Q: The target is a DUF4913 domain-containing protein from Actinomycetes.

Target sequence: MSEFDDFRDDDTESEPAEKEPELFYGSTDEFVRERLIHIYARRVGGGNASFRWAADWWNYSEAIARLEALWRAWEHLRLDGAIGSSAWWIEHADHHMPILLSTEGPFAKSEDSNRAGEPLPYTAPPEGLFPDMRNQI

Starting minibinder: SREREIEEFFEAARETLEEAQERHEGDPEFHEEFARAYRALLREAERRGFDSEEVAERLLEIFLEMQAAR

Computed backbone of the complex, before any changes:
């Protein structure tokens, strides 16, 4: 590897060693699809359901903002083998998810439903809305 | 300064999100446009070398302040 990048050190640190740790998921969408909806298997929708969720979560600004933060916190905290999982649950998931699942929250008008024990409902976002960031070099 | 650069970024980010929200309220494409703007801010912060989870937290705070002001 050449250290000849005087012209290309546009912020003094263009070296690969200064990049953030490799992401486990490539996007918020992958995190939601492959992990979050499976670990929050709450019964939603239906007549007396205590929770609301929208399969098309990416149509809700508050959900986008909270889930982006939740995913990024997870990516950071998974690297802390001592307390990372507990911190993620206590400081992030237990804060954001009750708000999102509330019958008075951003998904209050959603009619999407599932059965007890099933993952939260999910619909893929439009192509290109959440590109895989791991393929960025 | 680095601190000034960071604060200027978040000031511009707030304006960007406010404009997206105001221009498209009631528009069926509003949430997709908001998502693209929000993610573009995250990408720009990463390009500038800002810490990703700190940026995500601060952008969320900005969004929640916007919601509280409505």
């Amino acid at each position: 590897m050449s250290e000849f990048d005087d012209f290309r050190d546009d912020d003094t640190e263009s070296e690969p060693a200064e990049k953030e740790p490799e992401l486990f998921y490539g996007s918020t969408d992958e995190f939601v699809r492959e992990r979050l909806i499976h670990i929050y298997a709450r019964r939603v929708g239906g007549g007396n359901a205590s929770f609301r969720w929208a399969a098309d979560w990416w149509n809700y600004s508050e959900a986008i903002a909270r889930l982006e933060a939740l995913w990024r916190a997870w990516e950071h905290l998974r690297l802390d083998g001592a307390i990372g999982s507990s911190a993620w649950w206590i400081e992030h998931a237990d804060h954001h998810m009750p708000i999102l699942l509330s019958t008075e929250g951003p998904f209050a008008k959603s009619e999407d439903s599932n059965r007890a024990g099933e993952p939260l409902p999910y619909t893929a976002p439009p192509e290109g809305l959440f590109p895989d960031m791991r393929n960025q070099i | 300064s680095r601190e000034r650069e960071i604060e200027e970024f978040f000031e511009a980010a707030r304006e960007t999100l406010e404009e997206a929200q105001e221009r498209h309220e009631g528009d069926p494409e509003f949430h997709e446009e908001f998502a693209r703007a929000y993610r573009a801010l995250l990408r720009e912060a990463e390009r500038r070398g800002f810490d990703s989870e700190e940026v995500a937290e601060r952008l969320l705070e900005i969004f929640l302040e916007m919601q509280a002001a409505r």

A: All structures here, and every gain, loss or lack of change, are computed estimates rather than measurements.

Q: What happens when the binder takes H to T at position 31, F to K at position 34 and A to V at position 35?

A: The variant ranks far worse than the start, which remains the current lead. In the binder's second helix, H31 hydrogen-bonds to target S61 and the N59 backbone, F34 rests on target S61, and A35 on target L129. The edited binder cannot be placed reliably, so no single edit takes the blame.

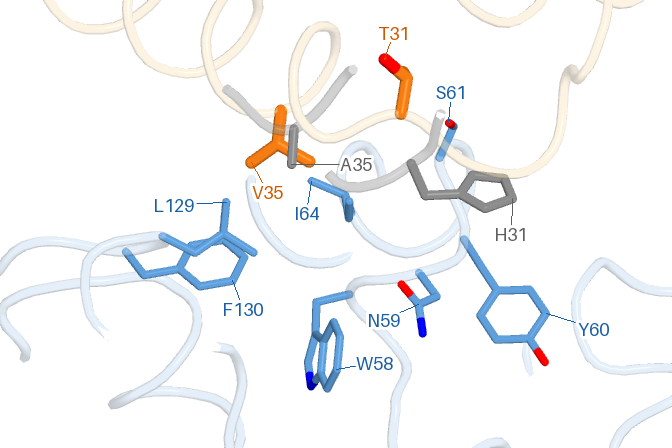
H to T at position 31 and A to V at position 35, with old side chains gray, new ones orange, and target residues including N59, S61 and L129 blue. Throughout, dashed lines are the polar contacts of just the one model drawn; the text counts only contacts that most of the models share.

Q: What about E to Y at position 46 with L to R at position 60?

A: Predicted binding is far weaker. Binder E46, in the second helix, originally forms a salt bridge with target R72, while L60, in the third, lies against target A65 and R66. An arginine there might be repelled by target R66, but no dependable pose confirms this.

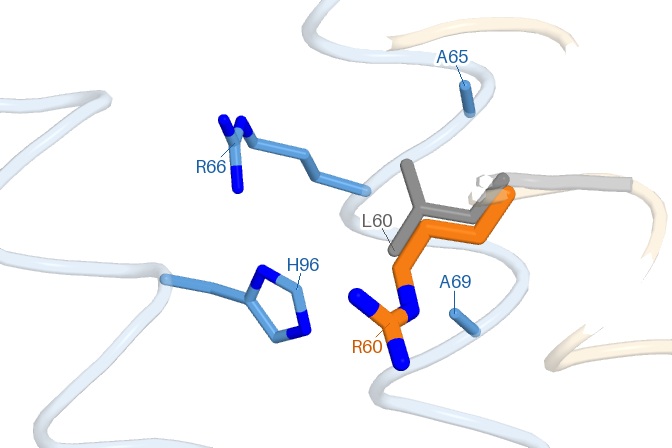
L to R at position 60, overlaid on the earlier pose beside target A65, R66, A69 and H96.

Q: And R to M at position 39?

A: This variant ranks far better and becomes the current lead. The second-helix residue gives up a salt bridge with target E68 but keeps its contact with F130. Binder E46 gains contact with target M133, and binder A56 meets target E68 as binder Y38 leaves it. The site beside the aromatic ring seems to suit a flexible nonpolar side chain better than a charged one.

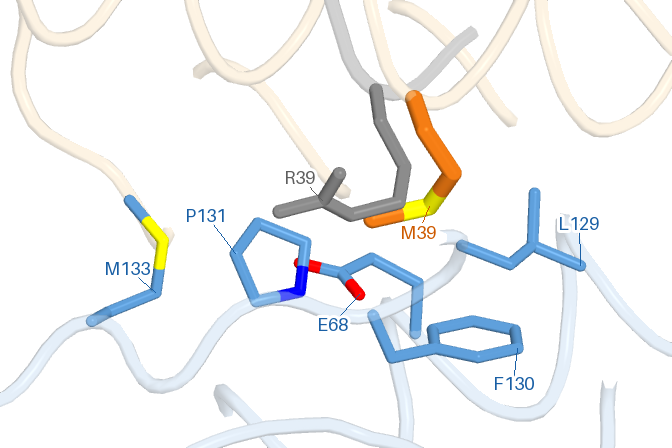
R to M at position 39, with target E68, F130, P131 and M133.

Q: How do E to Y at position 54, A to I at position 56 and L to V at position 60 fare?

A: They are predicted to weaken binding greatly. In the current lead's third helix, E54 has no stable target contact, A56 fits against target E68, A69 and R72, and L60 covers target A65 and R66. Isoleucine may crowd the alanine's site and valine may fall short, though the variant's placement is uncertain.

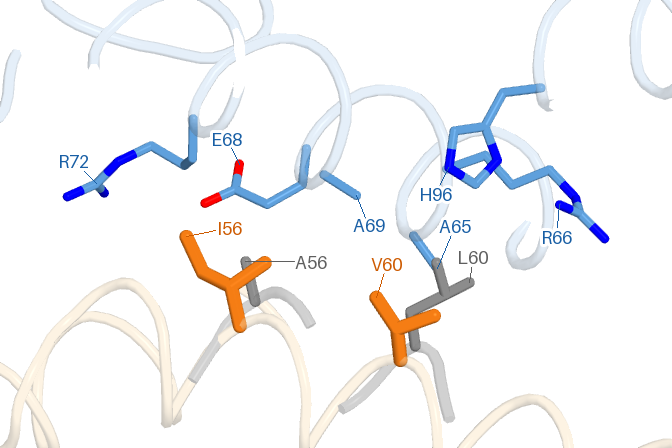
A to I at position 56 and L to V at position 60, near target A65, R66, A69 and R72.

Q: What comes of Y to H at position 38 and G to K at position 49?

A: The pair ranks worse. Histidine in the second helix touches target I64 and A65, as tyrosine does, and loop position 49 has no steady contact either way. Binder E46 loses target M133. A more polar ring or the loss of a flexible loop glycine could be responsible.

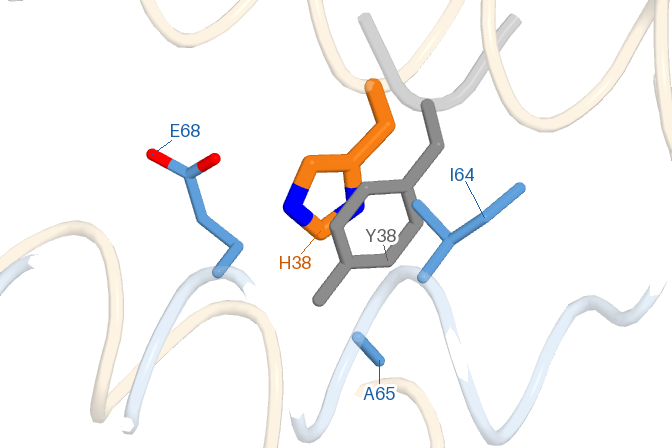
Y to H at position 38, beside target I64, A65 and E68.

Q: And R to K at position 2, Y to T at position 38 and R to D at position 43?

A: The variant is predicted to bind far more weakly. Binder R2, in the first helix, makes no lasting contact, whereas Y38 meets target I64 and A65, and second-helix R43 meets target P131. Short polar replacements might strip away that packing, but there is no trustworthy pose to check.

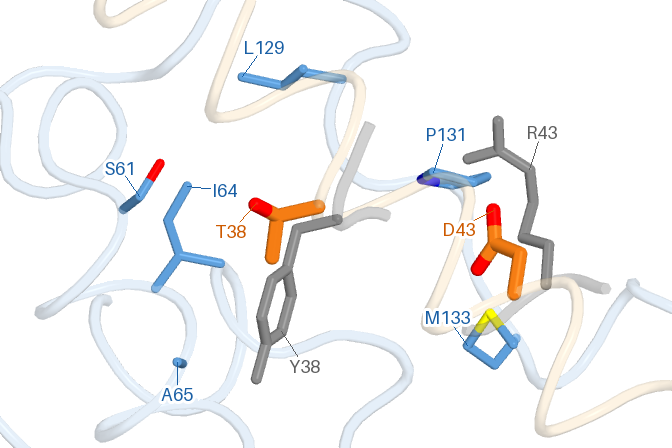
R to D at position 43 and Y to T at position 38, with target I64, A65, P131 and M133.

Q: What does R to A at position 43 do alone?

A: The ranking is about the same, so the current lead keeps arginine. Contact with target P131 gives way to a faint brush with M133, while binder Y38 regains target E68. The long, charged side chain appears dispensable here.

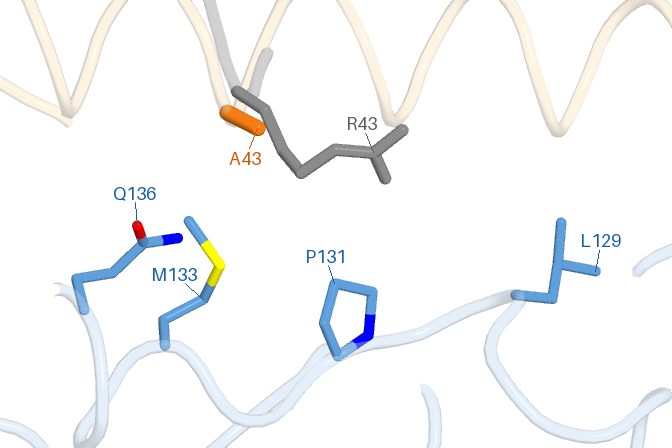
R to A at position 43, near target P131, M133 and Q136.

Q: How about R to S at position 36, Y to V at position 38 and E to L at position 46?

A: Together they rank far worse. Along the second helix, position 36 nearly loses target L129, and position 38 shifts from target I64 and A65 to E68. Position 46 trades its salt bridge with target R72 and contact with M133 for contact with E20. Binder L42 and L60 gain target R72 and A69 respectively, apparently too little to compensate.

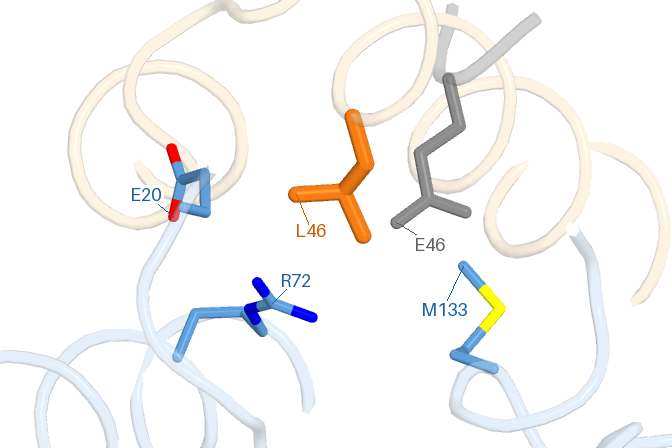
E to L at position 46, with target E20, R72 and M133.

Q: What follows from H to Y at position 31, M to L at position 39 and A to I at position 56?

A: Binding is predicted to weaken sharply. Beforehand, binder H31 touches target N59, M39 touches target F130, and A56 sits against target E68, A69 and R72. Afterwards, no pose is convincing. Both variants with isoleucine at position 56 fare badly, which suggests limited room, but neither isolates that edit.

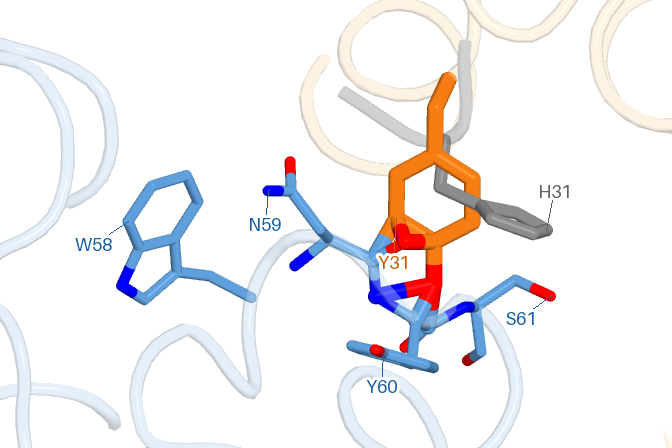
H to Y at position 31, beside target W58, N59, Y60 and S61.

Q: And E to N at position 32, F to G at position 34 and E to N at position 57?

A: This ranks far worse. Binder F34 leans on target S61, while second-helix E32 only grazes target N59 and P126, and third-helix E57 grazes target H92. Glycine removes the ring and tends to destabilize helices, a plausible cause, although the variant has no reliable bound model.

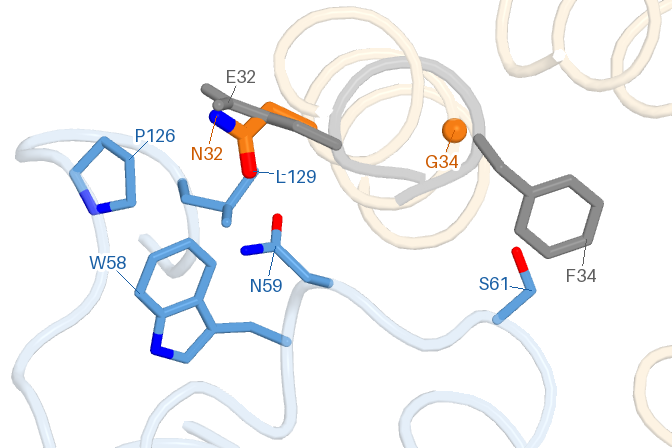
E to N at position 32 and F to G at position 34, near target N59, S61 and P126.

Q: What about L to M at position 42?

A: It is predicted to bind more tightly and becomes the current lead. This second-helix residue keeps target E68 and now reaches R72, perhaps because unbranched methionine can lie along the carbon portions of both side chains. Binder Y38 also gains target E68. The improvement comes despite binder E46 losing its salt bridge with target R72.

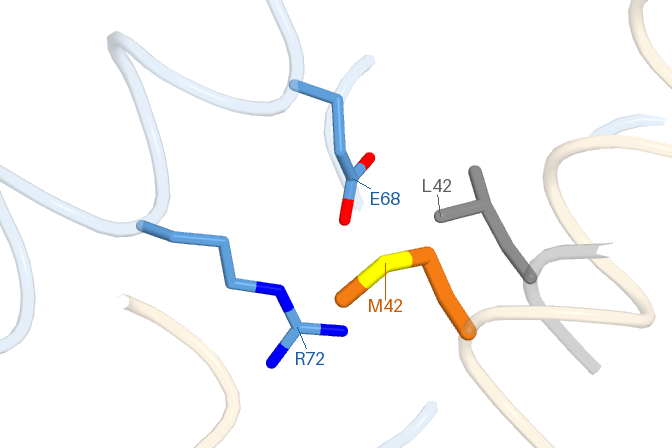
L to M at position 42, with target E68 and R72.

Q: And E to S at position 29?

A: Predicted binding is essentially unchanged, and the edit is not kept. Neither side chain at this binder loop position holds a contact with the target, which fits the result.

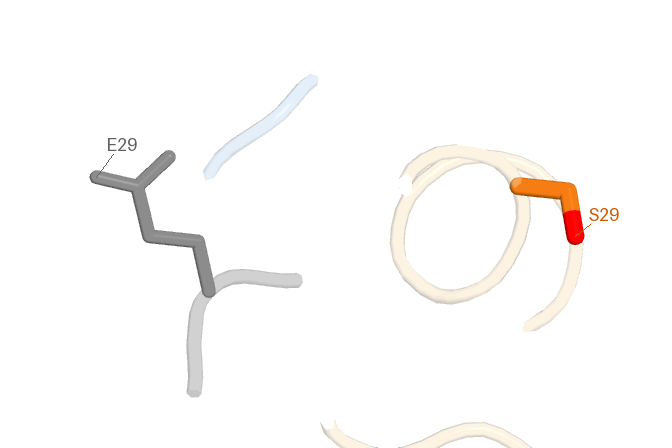
E to S at position 29, with the old binder overlaid on the new pose and no target residue close enough to draw.

Q: How do E to R at position 46 and S to Q at position 52 fare?

A: They rank about level with the current lead, which stays. Arginine turns a like-charge pairing with target E20 into a salt bridge, touches target M133 and hydrogen-bonds to its backbone. In the third helix, position 52 loses its hydrogen bonds to target E20 and forms one to R72. Gains and losses may cancel.

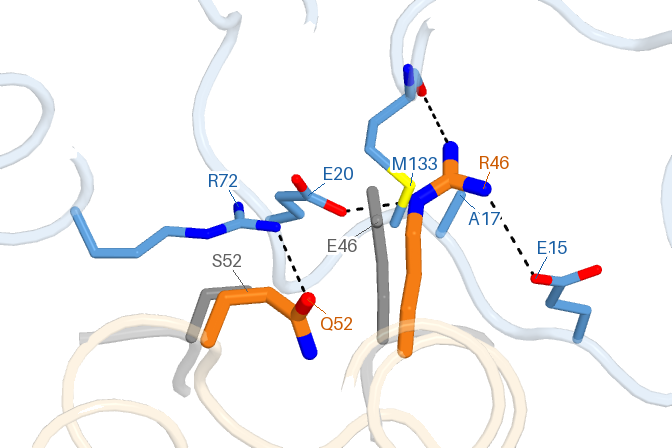
E to R at position 46 and S to Q at position 52, near target E20, R72 and M133.

Q: What about E to Q at position 32 with E to M at position 46?

A: The pair is predicted to strengthen binding, and both edits carry forward. Binder E32 rests only on target L129, whereas Q32 adds target W58 and P126 and a hydrogen bond to N59. Binder M46 removes the negative charge near target E20 and nestles against E20, P21 and M133. Either edit could account for the gain.

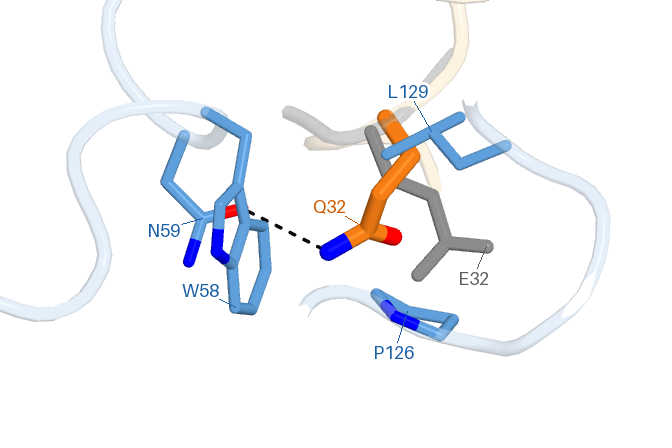
E to Q at position 32, with target W58, N59, P126 and L129.

Q: And F to I at position 34?

A: That ranks far worse. Phenylalanine spans target S61 and I64, but isoleucine reaches only S61. Binder Y38 also loses target I64, and Q32 loses target P126, although binder H31 gains hydrogen bonds to target S61 and M39 gains target E68. Hydrophobicity alone seems insufficient, and the ring's size and shape probably matter.

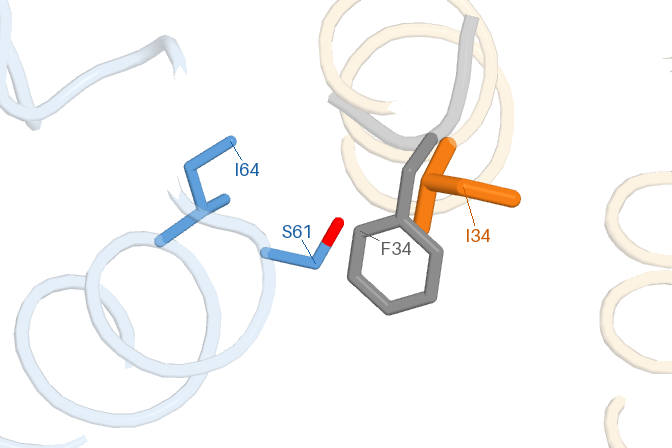
F to I at position 34, beside target S61 and I64.

Q: What happens with S to Y at position 52 and F to E at position 63?

A: The variant is predicted to bind more weakly. Tyrosine keeps target R72 and adds P21. Glutamate, in the third helix, keeps target S61, E62 and A65 and adds a hydrogen bond to S61, but its charge may sit poorly beside E62. Binder L64 gains target E62, while binder Q32, A35 and E53 lose target W58, I64 and R72 respectively.

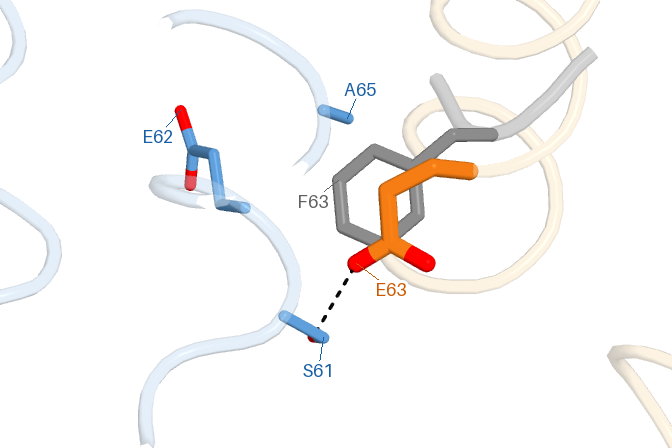
F to E at position 63, with target S61, E62 and A65.

Q: And T to I at position 16, A to V at position 20 and Y to L at position 38?

A: This variant ranks better and becomes the current lead. Leucine keeps tyrosine's contacts with target I64, A65 and E68, while first-helix positions 16 and 20 stay off the interface. Binder H31 gains hydrogen bonds to target S61, binder F34 replaces F63 against target A65, and binder Q32 loses target P126. These shifts do not clearly explain the gain, and packing within the binder may contribute.

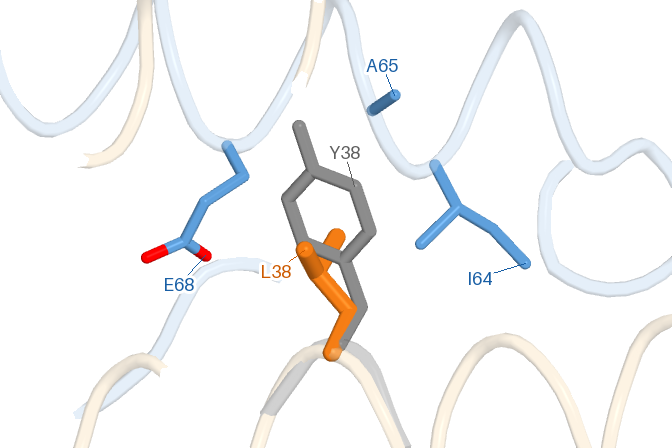
Y to L at position 38, beside target I64, A65 and E68.

Q: Which design is best overall?

A: That variant, which ranks far better than the start and has a confidently predicted interface. It carries I16, V20, Q32, L38, M39, M42 and M46.

Its sequence: SREREIEEFFEAAREILEEVQERHEGDPEFHQEFARALMALMREAMRRGFDSEEVAERLLEIFLEMQAAR

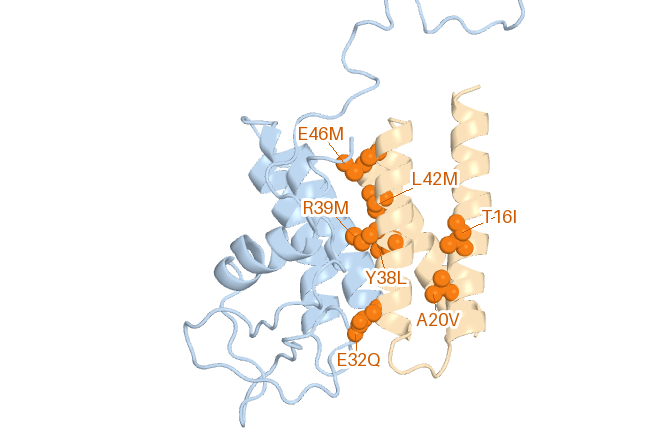
The final complex, with the target pale blue, the binder pale orange and side chains that differ from the start as orange spheres.

Q: What does this target want from a binder?

A: The predictions favor a largely nonpolar face on the second helix. Aromatic F34 and nonpolar L38 cover target I64 and A65, and small A35 sits against target L129 and F130. Flexible methionines reach further: M39 to target F130, P131 and M133, M42 to target E68 and R72, and M46 to target M133 and I137. The methionines at 39 and 42 each improve the ranking alone, even as salt bridges disappear.

Around that face, binder H31, Q32 and S52 hydrogen-bond to target S61, N59 and E20 respectively. The third helix supplies small A56 against target A69, L60 against target A65 and R66, and F63 against target S61 and E62.

The clearest thing to avoid is losing the ring at binder position 34. With less certainty, since these edits come in groups, the predictions also disfavor histidine, threonine or valine at 38, bulk at 56, arginine or valine at 60, and a negative charge at 63.